# Fitting a minibinder to methylmalonyl-CoA epimerase

The surface this binder covered combines a floor of beta strands with bordering helices and loops, and mixes hydrophobic side chains with histidines and charged groups. It belongs to methylmalonyl-CoA epimerase from unclassified Candidatus Aminicenantes. Every structure and every effect on binding described here was computed, and none was measured.

Target sequence: MSRIKGLDHIAVAVRDLEEALKIWQEKLGLILEKVEEVESEGIKVAHLRTPEGFTIELMTPLVSGSSLEKFLAQKGEGLHHLCFEVEDIDQWEEDLTSRGISFLPGYPKAGSRQTIIAFVHPRSMTGVLVEFAQPKGSK

Starting binder, 67 residues: SKMTLEEAIEKLKKVIEEVKDDNGIDDEEIEALLESFVEEAKNDEDIEELLNKYYFKLYRAMGIPSV

This is the structural model for those sequences.
Amino acid sequence: MSRIKGLDHIAVAVRDLEEALKIWQEKLGLILEKVEEVESEGIKVAHLRTPEGFTIELMTPLVSGSSLEKFLAQKGEGLHHLCFEVEDIDQWEEDLTSRGISFLPGYPKAGSRQTIIAFVHPRSMTGVLVEFAQPKGSK
Amino acid sequence: SKMTLEEAIEKLKKVIEEVKDDNGIDDEEIEALLESFVEEAKNDEDIEELLNKYYFKLYRAMGIPSV
């Protein structure tokens, strides 16, 4: 039986990464671990860490027409998605389907950083976009 | 046997109906997406792969990441 192992990350959509870092890094005191560009998504991501080691991702668009730009236009800045780690995403899909929650079609698929990922539509998750990720080598 | 174009259109329509009301994609965008799928299918022998590509086009239009 598969289950959620923990929170992998929280992702926040922001319009201006430098201004967001003044809030999240400087005022809150979170640790900036890295900034990277994710070309496949057309975004720039700052990875922040809490003292306990949880990851907060601040995401900003780099290109016109990215999914993140569409999100910002429709929803504004704020929480974008939650990602939970699972040990076995195929078993998790089976379990969730039996409980009336389906992955969006086309998932699971390979994600970034050698993960296998799936998204569930926000309608099934009380309005929150939720991701599940299986790290490569998990099981 | 391989998925037919008609089956793929029906699957794409089903996903669109499940998601359209919550995500700000309008009827004109939906119609354009379906027309593009049908047109591209004329030149593509792998209908299932094309359908999968169009699922992710839909998710991008809705602000959902692909990775």

In the starting model, binder helix 1 lay against target P105, H121 and R123, while the aromatic residues of helix 3 met the target segment from L104 to K109. The binder's tail, G63 to V67, reached target E41, H80, F119 and L129. Each mutant was made from the best design so far and compared with it.

## The helical face and the tail

The first mutant combined V19I with Y59F and was predicted to be damaging. Binder V19 had rested against target H121, while binder Y59 had touched target L104, P105 and Y107 and hydrogen-bonded to the P105 backbone. Phenylalanine lacks the hydroxyl for that bond, which may have mattered, but the mutant could not be placed reliably and neither substitution was tested alone.

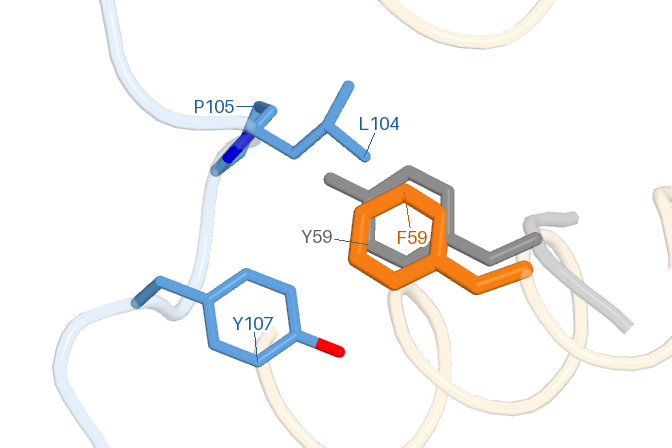
Y59F beside target L104, P105 and Y107, with the old side chain in gray, the new one in orange and target residues in blue. Here and below, any dashes link polar atoms that lie close in one sampled model; the discussion ignores those that don't recur across predictions.

S66N, in the tail, was predicted to be harmless, though it was not kept. Asparagine retained a backbone hydrogen bond to target E41 but lost serine's other bonds to target E41 and K109. New salt bridges, from binder E29 to target K70 and binder R60 to target E41, may have compensated.

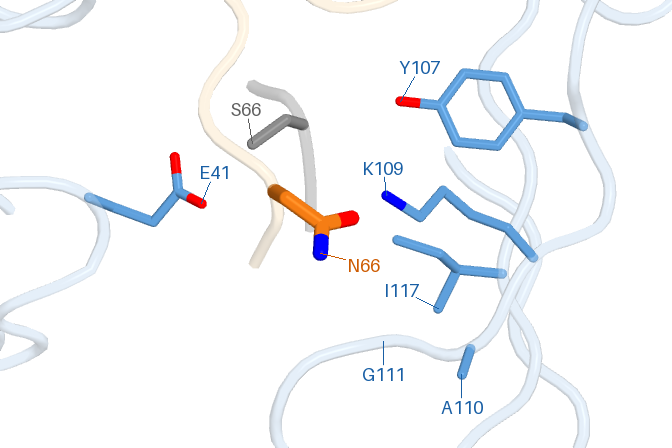
S66N with target residues including E41, Y107 and K109.

For I64Q, the predicted effect was harmful. Isoleucine had nestled against target L104, F119 and L129, all hydrophobic. A polar amide probably suits that patch poorly, although the mutant had no dependable placement from which to read new contacts.

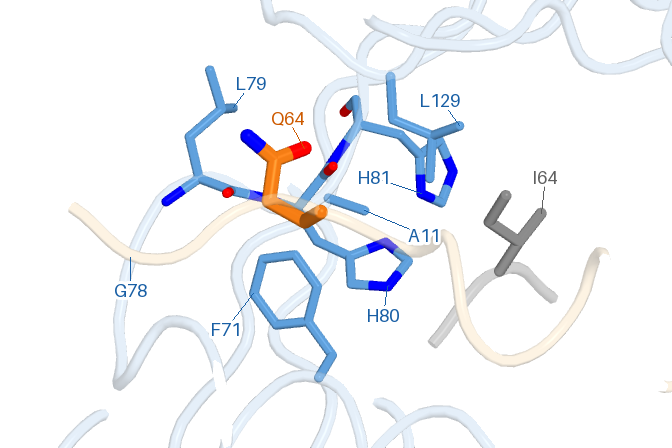
I64Q laid onto the earlier design's pose, near target F71, H80, H81 and L129.

Together, R60K and P65V were predicted to be advantageous, and this mutant became the best design so far. Lysine kept arginine's contact with target S67 and added a backbone hydrogen bond to it. Proline had met target H80, F119 and Y107, whereas valine sat among target E41, M59, S67, L68 and H80. Its branched side chain plausibly suited the nonpolar M59 and L68, though this pair alone could not assign the credit.

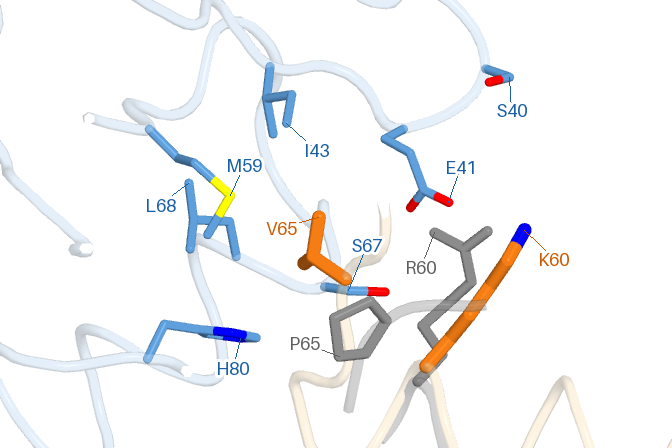
P65V and R60K with target E41, M59, S67, L68 and H80.

## The edges of the interface

A61L was predicted to be helpful and was carried forward as well. Alanine, on helix 3, had only grazed target K70 and Q74, while the longer leucine settled against K70. Lysine has a hydrocarbon stem below its charged tip, and covering that stem may have outweighed the loss of a hydrogen bond between binder D22 and target H121.

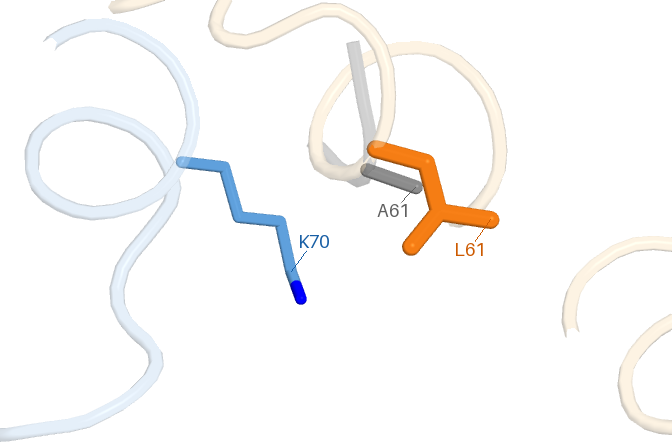
A61L next to target K70.

On helix 1, E18L was predicted to be tolerated, leaving the best design so far unchanged. Glutamate had hardly reached target H121 and R123; leucine leaned on H121 and made a backbone hydrogen bond to it. However, binder V19 lost that histidine, and the salt bridge to target R123 passed from binder D22 to D21. The gains and losses appeared to cancel.

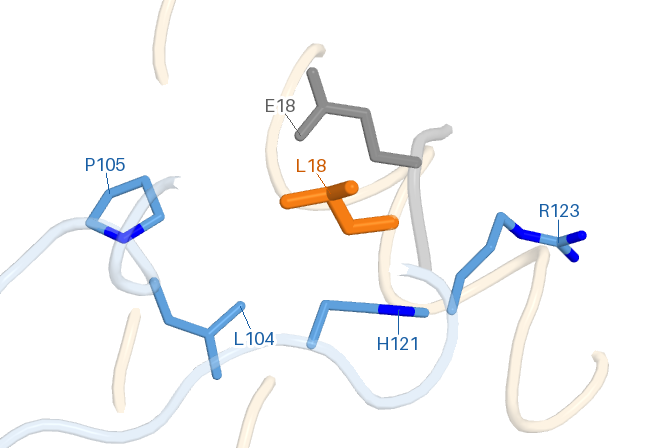
E18L with target L104, P105, H121 and R123.

Pairing K60Y with V65R was predicted to be severely damaging. Binder K60 had lain against target S67, and binder V65 had occupied the neighboring pocket by target M59 and L68. No credible bound arrangement emerged for the mutant. A long, charged arginine is a plausible misfit in valine's place, but the bulky tyrosine may also have contributed.

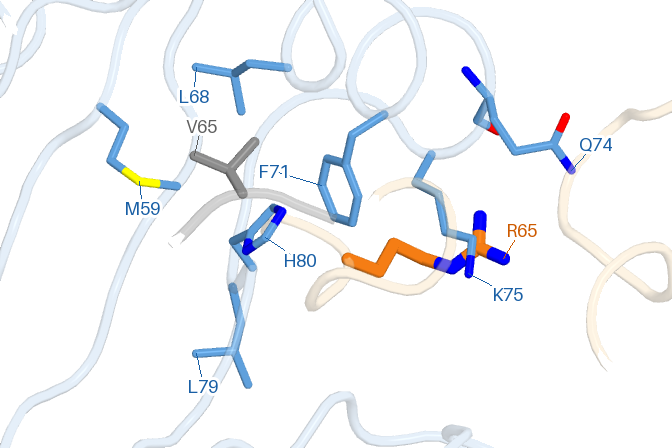
V65R laid onto the earlier design's pose, among target M59, L68, F71 and H80.

E18Q with D22N, which turned two acids on helix 1 into amides, was predicted to be very harmful. Binder position 18 remained marginal, and asparagine kept aspartate's contact with target H121, but the salt bridge to target R123 disappeared. Losing negative charge near that arginine is a reasonable explanation. Since E18L had been tolerated, suspicion fell more on D22N or on the combination.

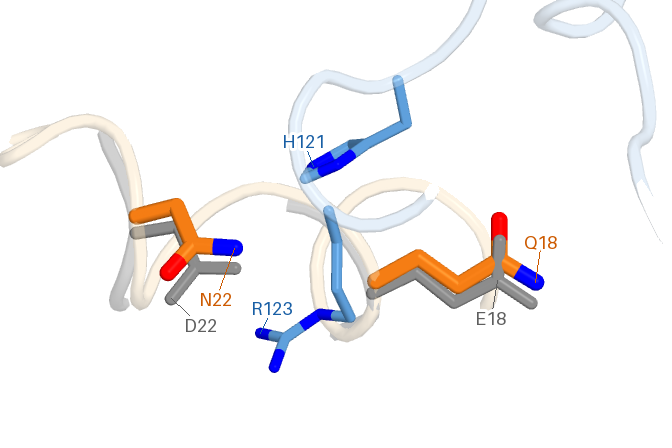
D22N and E18Q beside target H121 and R123.

## The tail and the aromatic face of helix 3

A mutant carrying I64L and V65G was predicted to be strongly damaging. The binder shifted, and leucine met target H121 and P122 instead of isoleucine's partners, F119 and L129. Glycine, with no side chain to fill valine's pocket, made only glancing contacts. The backbone hydrogen bond from binder G63 to target H80 was lost, as was the salt bridge from binder D22 to target R123.

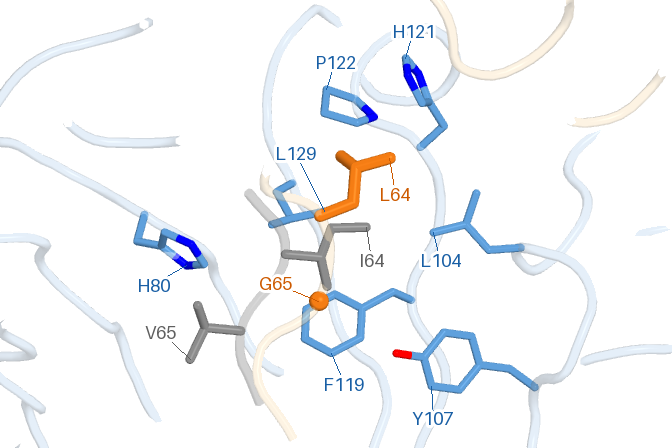
V65G and I64L with target H80, F119, H121, P122 and L129.

Y59Q was predicted to be harmful. Glutamine preserved the hydrogen bond to the target P105 backbone, still touched target L104 and Y107, and even added a hydrogen bond to Y107. What it gave up was tyrosine's close fit against P105. Aromatic rings sit well on proline, so the extra polar contact was probably a poor exchange.

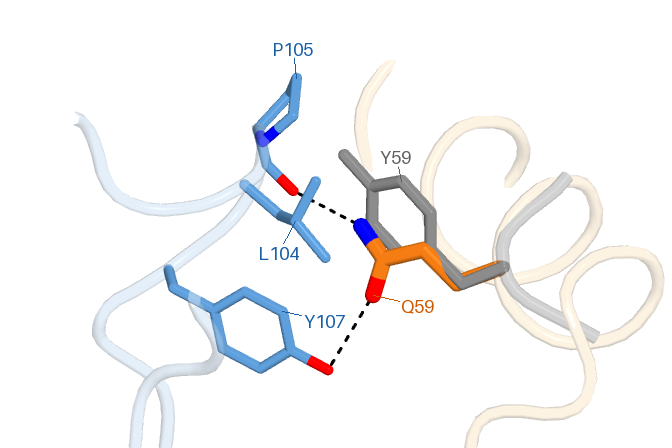
Y59Q against target L104, P105 and Y107.

On its own, I64L was predicted to be damaging, though less so than with V65G. The binder again shifted, position 64 traded target F119 and L129 for H121 and P122, and binder G63 lost its bond to target H80. Leucine and isoleucine are equal in size, so the position of the branch seemed to matter. The comparison also suggested that glycine had added harm of its own.

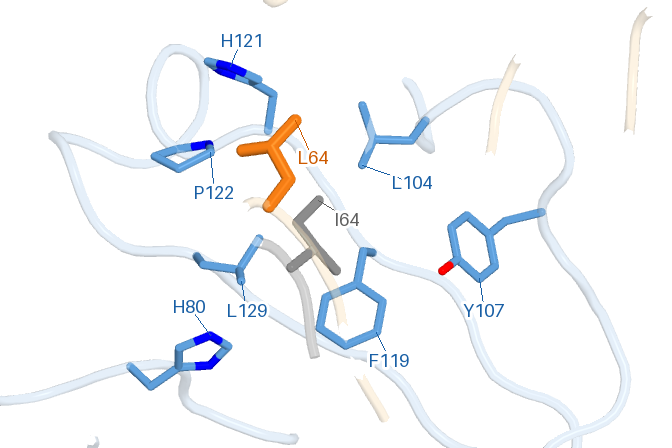
I64L with target F119, H121, P122 and L129.

The substitution F56S was predicted to be tolerated, but was not adopted. Phenylalanine had spread across target G106, Y107 and K109, whereas serine simply hydrogen-bonded to K109. At this loop, a small polar contact could apparently stand in for a whole ring.

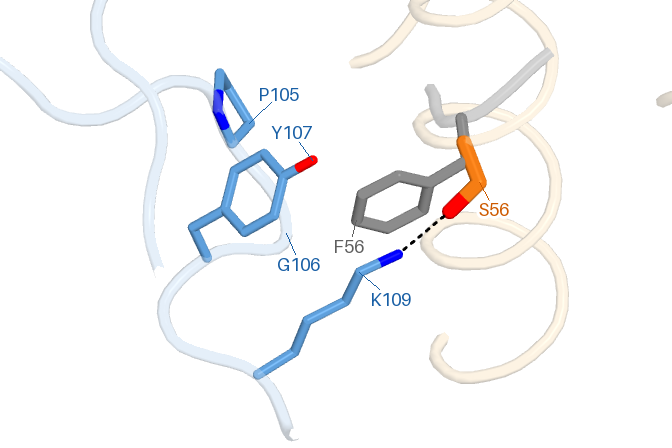
F56S near target P105, G106, Y107 and K109.

Combining F56M and K60L was predicted to be harmful. Methionine kept phenylalanine's partners, target G106, Y107 and K109, and leucine stayed against target S67 with a backbone hydrogen bond to it. Binder V65 lost touch with target H80, but the contacts at the substituted positions did not explain the result.

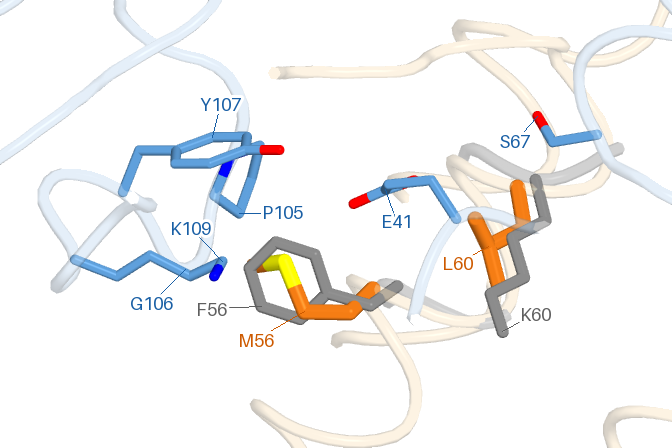
F56M and K60L with target S67, G106, Y107 and K109.

## The end of helix 1 and the pockets around the tail

N23V together with V65I was predicted to be damaging. Binder position 23 only skimmed the target before and after. At binder position 65, isoleucine kept target E41, S67 and L68 and reached I43, but lost M59 and H80, while binder V19 and D22 no longer rested on target H121. The pocket may fit valine better than a larger residue, although that substitution was not isolated.

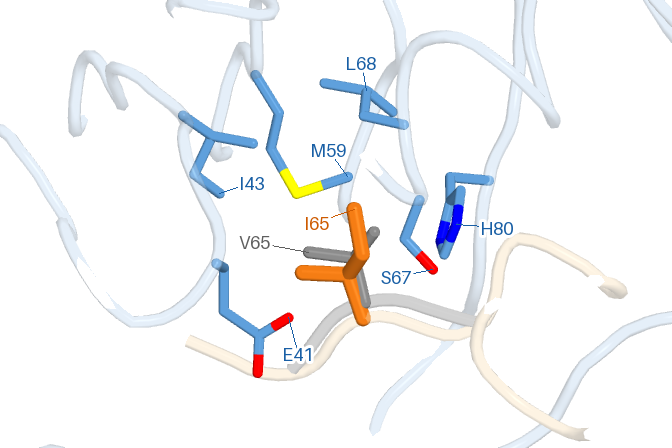
V65I among target E41, I43, M59, S67, L68 and H80.

N23F was predicted to be advantageous and joined R60K, A61L and P65V in the best design so far. Where asparagine had merely brushed target Q74, K75 and H121, phenylalanine lay against K75, P122 and L129. The ring probably reached nonpolar surface that shorter side chains could not. Helix 1 also rearranged its contacts: binder E18 took over target H121 from binder V19 and D22, and D22 gained a backbone hydrogen bond to target K75.

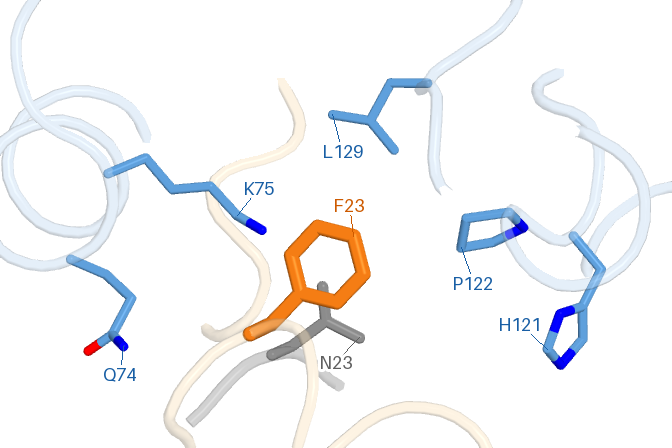
N23F with target Q74, K75, H121, P122 and L129.

Restoring the original proline with V65P was predicted to be highly harmful. Proline held on to target E41 and H80 but lost valine's contacts with M59, S67 and L68, and binder F23 slipped off target L129. This single substitution showed the value of valine in the models, and suggested that it had contributed to the earlier gain alongside R60K.

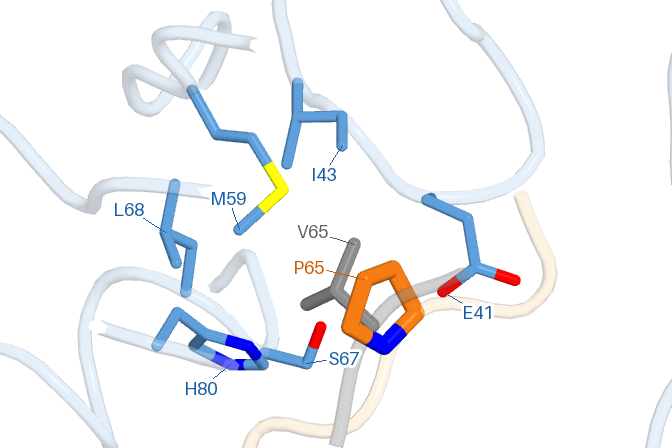
V65P with target E41, M59, S67, L68 and H80.

I64F was predicted to be damaging. Phenylalanine kept isoleucine's contacts with target F119 and L129, reached L104 and added a backbone hydrogen bond to target S67. Farther away, binder F23 lost target K75, and binder E18 was left with only a backbone hydrogen bond to target H121. The larger ring may have gained local contact at the expense of helix 1.

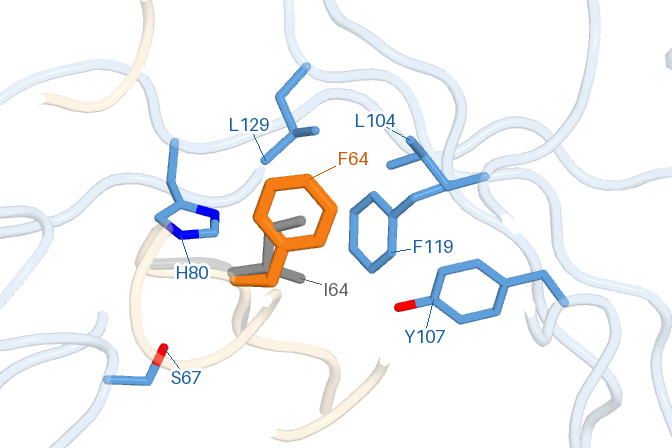
I64F among target S67, H80, L104, F119 and L129.

For F23P with L61M, the predicted effect was severely harmful. Proline made no lasting contact where phenylalanine had met target K75, P122 and L129, and binder E18 and D22 lost their hydrogen bonds to the target. Methionine replaced leucine's by now faint contact with target K70 with a backbone hydrogen bond to Q74. Removing the ring and placing proline in a helix seemed the likelier cause, but the two effects were not separated.

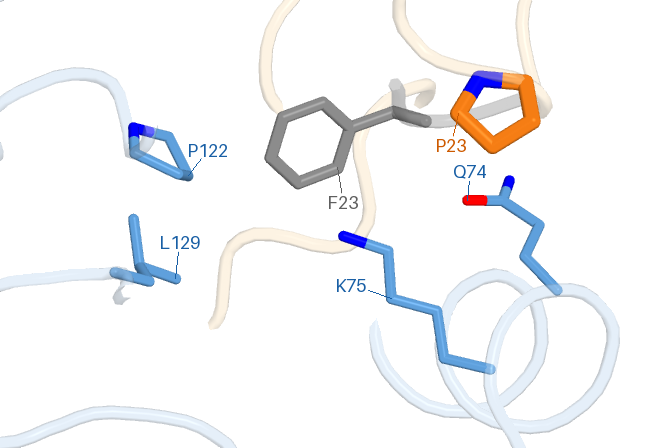
F23P beside target Q74, K75, P122 and L129.

## The whole interface

The best design overall carried N23F, R60K, A61L and P65V. It was predicted to be far better than the starting binder, and its interface was modelled with confidence.

Final sequence: SKMTLEEAIEKLKKVIEEVKDDFGIDDEEIEALLESFVEEAKNDEDIEELLNKYYFKLYKLMGIVSV

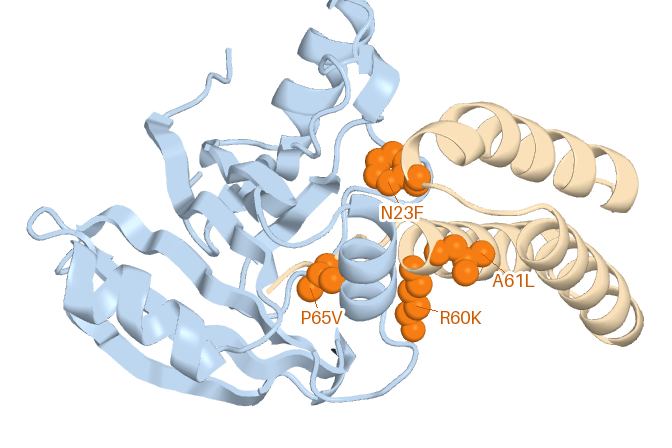
The final complex, with the target in pale blue, the binder in pale orange and side chains that differ from the start as orange spheres.

Against this target, the predictions favored a closely fitted hydrophobic tail. Binder position 64 did best as isoleucine against target F119 and L129, ahead of leucine, phenylalanine and glutamine. Binder position 65 did best as valine by target M59, L68 and H80. Proline there was much worse, and glycine, isoleucine and arginine each appeared in an unfavorable pair.

On the binder's helices, the predictions favored phenylalanine at 23 against target K75, P122 and L129, tyrosine at 59 against target P105, and leucine over alanine at 61 near target K70. Binder positions 18, 56 and 66 each accepted a different side chain. The changes to avoid, as modelled, were reshaping the isoleucine and valine of the tail, removing the ring at 59, neutralizing both acids at 18 and 22, and probably putting proline at 23.